A minibinder for the glycine cleavage system H protein

The target was the glycine cleavage system H protein from a Nitrospirota bacterium.

Target sequence: MHPDDRKYHKEHTWAKISGNRALVGITDHAQGSLGDIVFIELPEVDSSVEVGVEVTEIESTKTTASVISPLSGTIIRINELLDDSPEIINEAPYDNGWIFELELLDAGEAEDMMDSSDYSRFVEEEED

Starting binder sequence: SISSSSRRLRREKRKRRKMAKLIKKFRKRMNAYRKIAERIAEALESGEESPEEIIEEVIFFIERMARFLAKFRRKLLRILAQ

All structures and outcomes described here are computed predictions about the interface, with no experimental measurement behind them.

The first mutant made two edits in the binder's second helix, R64K and K71R. What the old residues touched was unknown, because the starting design, which served as the initial reference, could not be placed reliably on the target. With these edits, predicted affinity fell. The mutant could not be placed either, so no contacts explained why two exchanges that preserved charge did harm. Both were discarded.

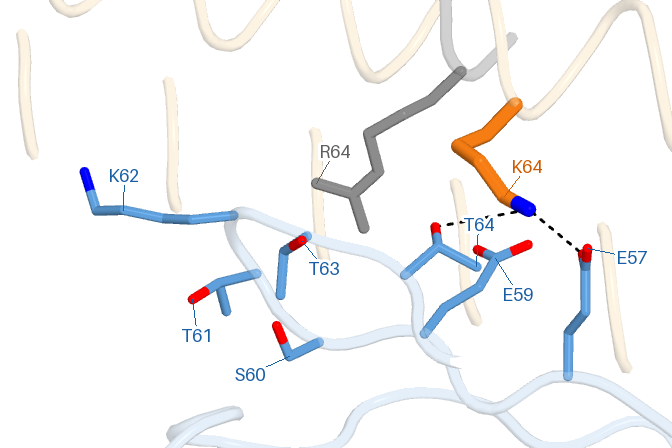
Binder edit R64K is shown near target Glu57 and Glu59 through Thr64, with the old side chain gray, the new one orange and target residues blue. Dashes in these pictures mark polar contacts in a single prediction; the text follows the consensus of the predictions, so the two can differ.

The next mutant combined K25S and A41L in the first helix with L80R in the second, again at positions with no known contacts. It was predicted to be a far stronger binder and became the reference. The binder now had a definite placement, in which its Ser25 grazed target Phe39 and Glu41, while its Leu41 and Arg80 made no lasting contact. The small serine may have relieved crowding at the interface, but the gain could not be assigned to any one edit.

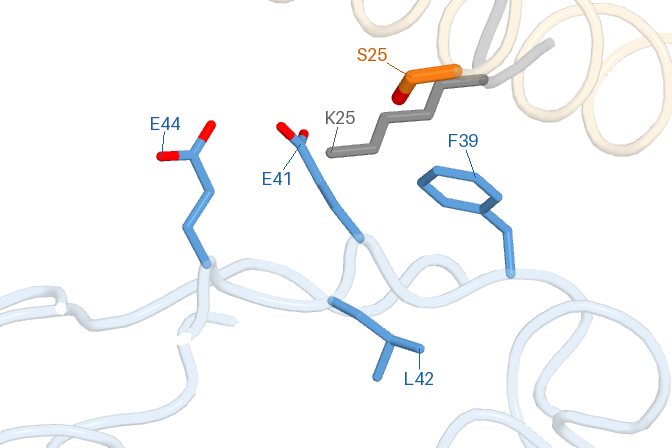
Binder edit K25S is shown with target Phe39, Glu41, Leu42 and Glu44.

K21R replaced a first-helix lysine that formed a salt bridge with target Glu44. With this edit in place, the binder outperformed the reference in the predictions, and the edit was kept. Arg21 bridged to the same glutamate. Its longer reach and broad guanidinium group probably offered the carboxylate a better hydrogen-bonding geometry.

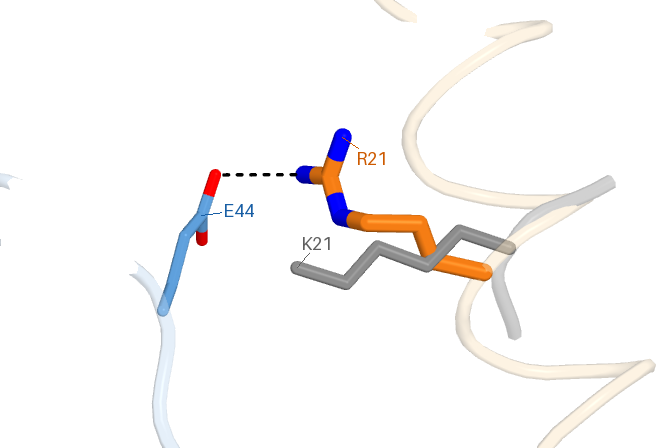
Binder edit K21R is shown with target Glu44.

Y33R changed a first-helix tyrosine that lay against target Glu59 and hydrogen-bonded to it. Predicted affinity fell sharply, and the tyrosine stayed. The mutant had no dependable binding mode. Although arginine might seem a natural partner for glutamate, binder Arg29 and Arg64 already paired with this one. A third arginine probably crowded like charges together while giving up the packing of a rigid ring.

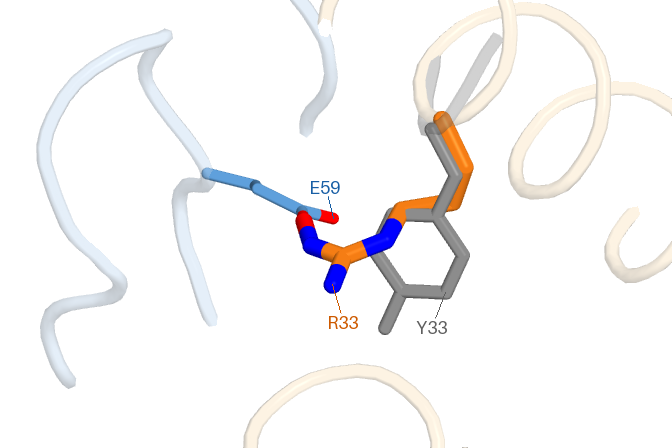
Binder edit Y33R is shown with target Glu59.

R29E, F60H and K71E were tried together. Binder Arg29 rested on target Phe39 and Glu59 and formed salt bridges with Glu41, Glu57 and Glu59. On the second helix, binder Phe60 leaned on target Thr63, and binder Lys71 paired with target Glu57. The mutant was modelled as a far weaker binder and was set aside. It lost its defined placement, most likely because two new carboxylates faced the target's acidic strands, although the histidine may also have contributed.

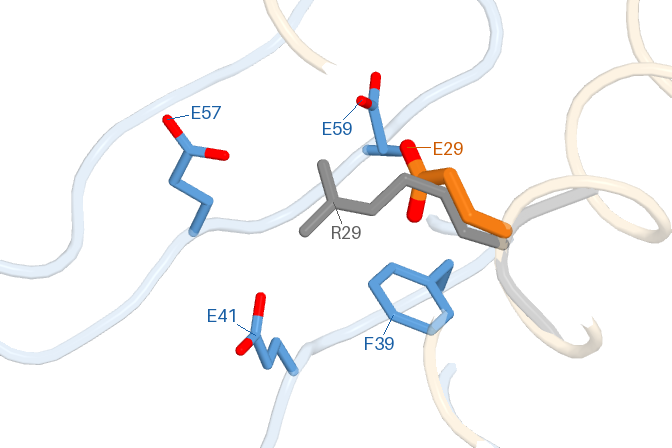
Binder edit R29E is overlaid on the earlier design's pose, with target Phe39, Glu41, Glu57 and Glu59.

I36V shortened a first-helix isoleucine that sat against target Val38. With valine in place, the binder was predicted to underperform the reference by a wide margin, and the edit was dropped. No reliable complex emerged. The loss of just one carbon suggested that this hydrophobic contact depended on the full reach of isoleucine.

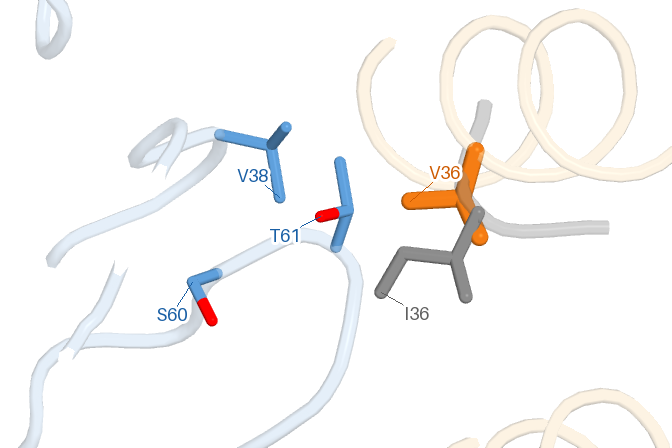
Binder edit I36V is shown with target Val38, Ser60 and Thr61.

I36P changed the same isoleucine, this time alongside R64T. Binder Arg64 formed a salt bridge with target Glu59, hydrogen-bonded to Thr64 and to the backbone of Ser60 and Thr63, and lay against Thr63. Expected affinity fell steeply, and neither edit was kept. The mutant could not be positioned with any certainty. Proline probably distorted the first helix, and threonine seemed too short to reach the arginine's partners, but their effects could not be separated.

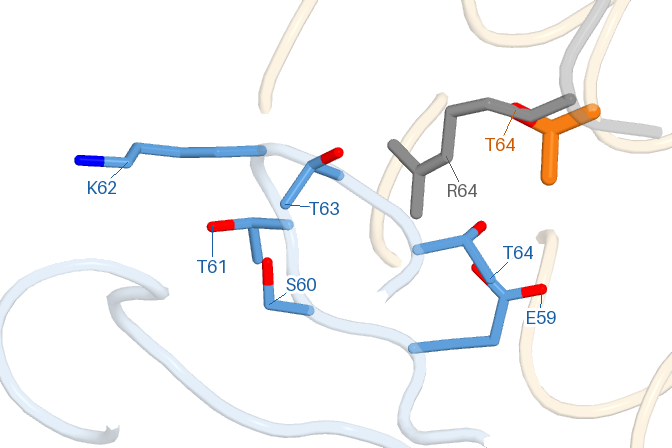
Binder edit R64T is overlaid on the earlier design's pose, with target Glu59 through Thr64.

R14A and R39L removed two arginines from the first helix. Binder Arg14 had no regular partner, whereas Arg39 formed a salt bridge with target Asp36 and touched Thr61. This mutant was a stronger predicted binder and became the reference. Ala14 stayed clear of the target, and Leu39 kept the contact with target Thr61 without the salt bridge. Binder Ala32 also lost its contact with target Phe39. The contacts did not explain the gain, though they suggested that the bridge to Asp36 was dispensable.

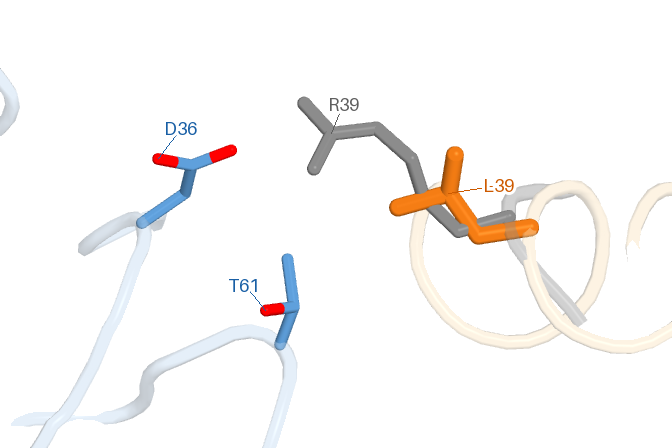
Binder edit R39L is shown with target Asp36 and Thr61.

S46A altered a first-helix serine that did not engage the target. With alanine in place, the binder roughly matched the reference in predicted binding, and the edit was not carried forward. Ala46 also found no partner, which probably explained the indifference.

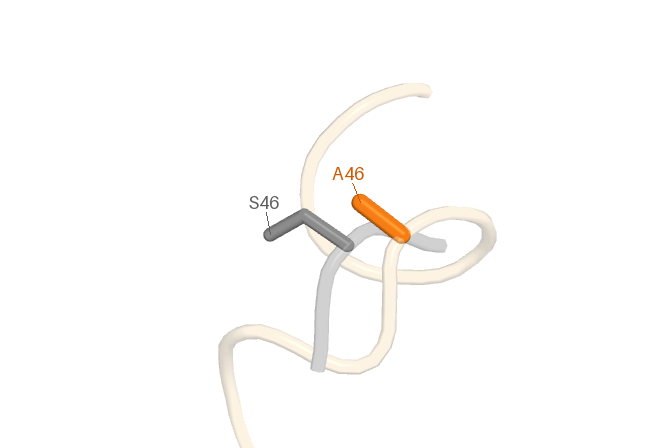
Binder edit S46A is shown, with no target residue near enough to draw.

The next mutant carried K35Y, L39Y, F60Y and F68A. Binder Leu39 and Phe60 touched target Thr61 and Thr63 respectively, while binder Lys35 and Phe68 made no sustained contact. Predicted affinity rose, and all four edits entered the reference. Tyr35 now lay against target Val38 and Thr61, Tyr39 kept the Thr61 contact, and Tyr60 added a hydrogen bond to its packing against Thr63. Ala68 remained out of contact. Elsewhere, binder Lys71 gained packing against target Glu57, and binder Arg29 lost its packing against Glu59 but kept the salt bridge. Tyrosine plausibly suited this threonine-rich loop by offering a ring to its methyl groups and a hydroxyl to its polar ones, though no edit was tested alone.

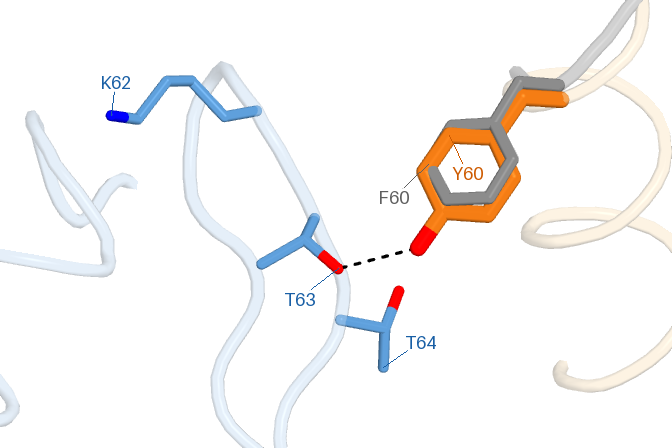
Binder edit F60Y is shown with target Lys62, Thr63 and Thr64.

K18A, R29H, R64K and K71H changed four basic residues. Binder Lys18 only brushed target Glu44, but Arg29 held target Phe39, Glu41, Glu57 and Glu59, Arg64 held Glu59 and the adjoining loop, and Lys71 paired with Glu54 and Glu57. The mutant was computed to be a far weaker binder and was rejected. It had no settled orientation on the target. Histidine is short and mostly uncharged at neutral pH, and lysine cannot reproduce arginine's spread of hydrogen bonds, so several interactions probably weakened at once.

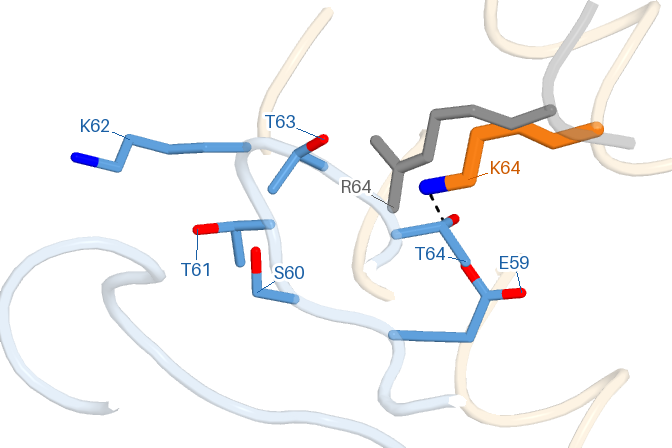
Binder edit R64K is shown with target Glu59 through Thr64.

E57Q and A70K altered two second-helix residues that had no consistent contact with the target. With both in place, the binder was predicted to perform about as well as the reference, which was retained. Neither new residue engaged the target. Extra positive charge apparently offered little when it lay away from the acidic side chains of the site.

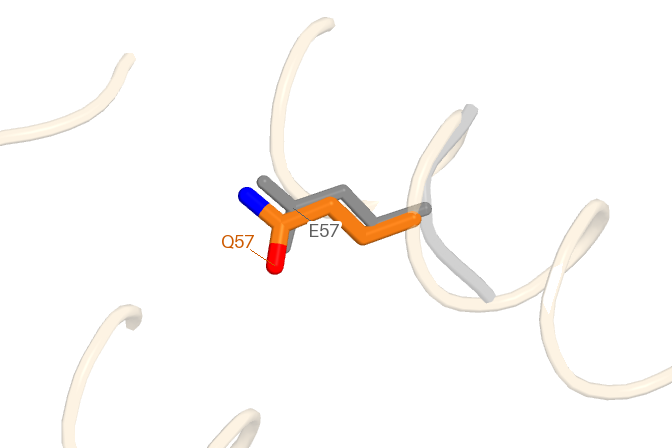
Binder edit E57Q is shown, with no target residue within drawing range.

R27I, E38K and K75R came next. Binder Arg27 and Glu38, on the first helix, had no stable partners on the target, while Lys75, on the second, formed a salt bridge with target Glu41. Predicted affinity held about steady, and the reference was unchanged. Ile27 and Lys38 stayed out of contact and Arg75 kept the bridge, suggesting that either basic residue could serve there.

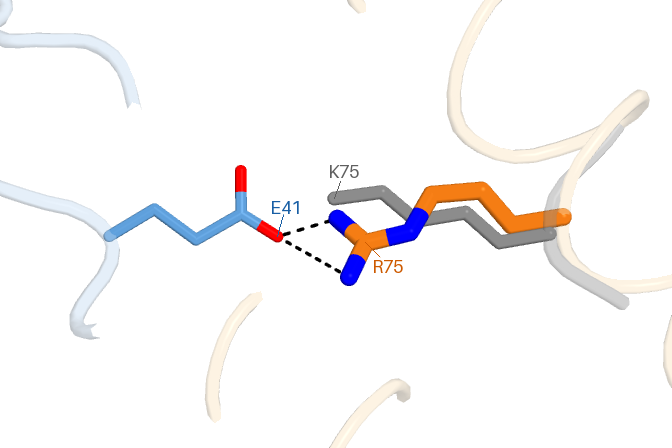
Binder edit K75R is shown with target Glu41.

R64E, made alone, reversed the charge of the binder arginine that engaged target Glu59, Ser60, Thr63 and Thr64. The mutant was predicted to be a far weaker binder and was not kept. It could still be placed on the target, but of those partners Glu64 retained only Thr64, through a hydrogen bond and packing. Binder Tyr60 gained a hydrogen bond to the backbone of target Thr64, and binder Lys71 lost its packing against target Glu57. The likely causes of the decline were the lost salt bridge and backbone hydrogen bonds, together with repulsion from target Glu59.

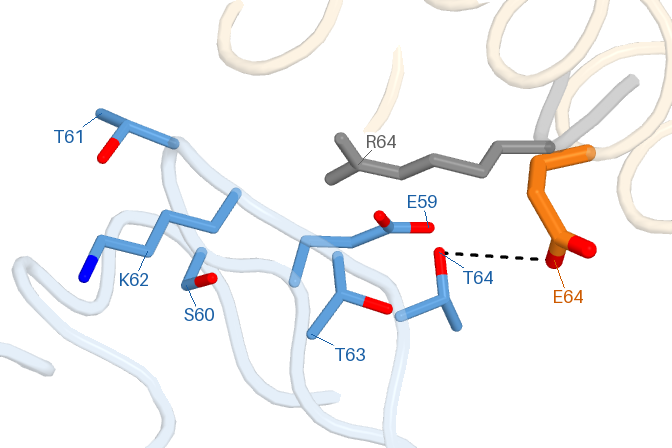
Binder edit R64E is shown with target Glu59 through Thr64.

L9G and R17A were combined with another test of K75R. Binder Leu9 and Arg17, early in the first helix, made no persistent target contact, and Lys75 paired with target Glu41. With these edits in place, the binder roughly equalled the reference in the predictions, and none was adopted. Gly9 and Ala17 remained unengaged, and Arg75 again preserved the salt bridge, so the interface probably changed little.

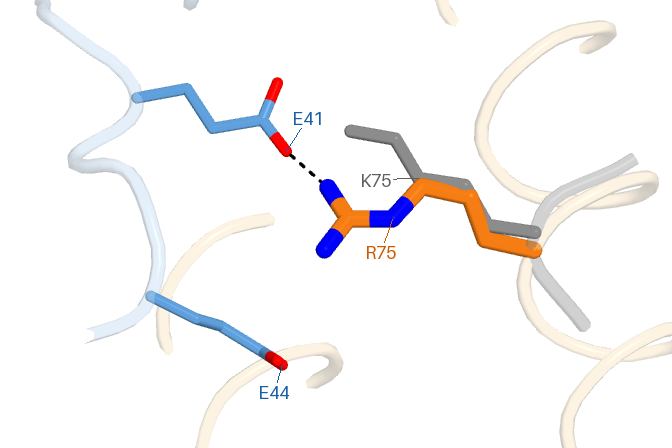
Binder edit K75R is shown with target Glu41 and Glu44.

R29W, Y39Q, R64D and K75H changed four interface positions. Binder Arg29 had engaged target Phe39 and the neighbouring glutamates, Tyr39 had touched Thr61, Arg64 had held Glu59 and the loop, and Lys75 had paired with Glu41. Modelled affinity dropped greatly, and the reference stood. No trustworthy arrangement of the complex was found. Removing three positive charges and adding a negative one probably spoiled the match to the acidic surface, although the share of each edit was unknown.

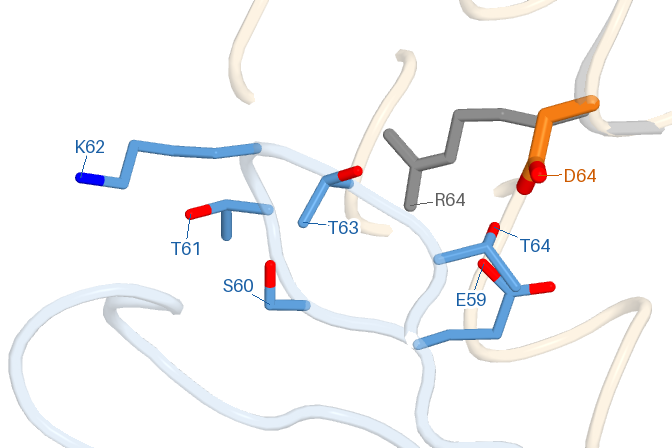
Binder edit R64D is overlaid on the earlier design's pose, with target Glu59 through Thr64.

Another mutant combined S25Q, R29K, Y60H and R64E. Binder Ser25 lightly touched target Phe39 and Glu41, binder Tyr60 lay against Thr63 and hydrogen-bonded to it, and the two arginines held their networks around target Glu59. The mutant was expected to be a far weaker binder and was discarded. Its position on the target was unresolved. R64E had already been very costly alone and might have accounted for much of the loss, but that single mutant had kept a defined placement, so the other edits may have added harm.

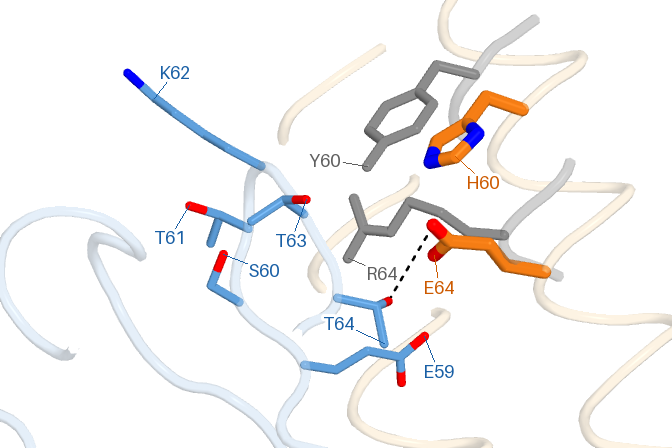
Binder edits R64E and Y60H are shown with target Glu59 through Thr64.

The best design overall carried R14A, K21R, K25S, K35Y, R39Y (by way of leucine), A41L, F60Y, F68A and L80R. It had a confidently modelled interface and was predicted to bind far better than the starting design.

Final binder sequence: SISSSSRRLRREKAKRRKMARLIKSFRKRMNAYRYIAEYILEALESGEESPEEIIEEVIYFIERMARALAKFRRKLLRIRAQ

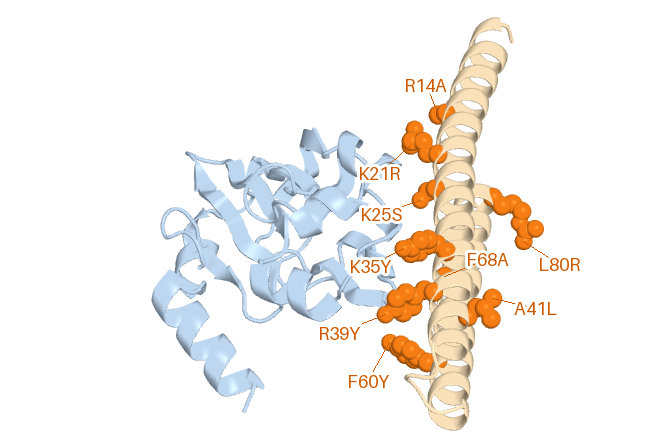
The final complex is shown with the target pale blue, the binder pale orange and the side chains that differ from the start as orange spheres.

Against this target, the predictions favored basic side chains placed directly opposite acidic ones. Binder Arg29 met target Glu41, Glu57 and Glu59, and binder Arg64 linked Glu59 to the backbone of the adjoining strand and loop. Around them, binder Lys28 paired with target Asp84 while resting on Phe39 and Asp83, and binder Lys71 paired with Glu54 and Glu57. Arginine was preferred to lysine at position 21, opposite target Glu44, whereas either seemed adequate at 75, opposite Glu41.

The predictions also favored close packing beside these charges, with binder Ala32 and Ile36 on target Val38, and binder Tyr33 on target Glu59. Tyrosines at 35, 39 and 60, along target Thr61 and Thr63, and a small serine at 25 were supported only as parts of combined edits. The changes to avoid were shortening Ile36, replacing Tyr33 with arginine, making position 64 acidic and, on the evidence of combined mutants, otherwise replacing Arg29, Arg64 or Lys71. Added positive charge alone brought no predicted benefit where it had no partner on the target.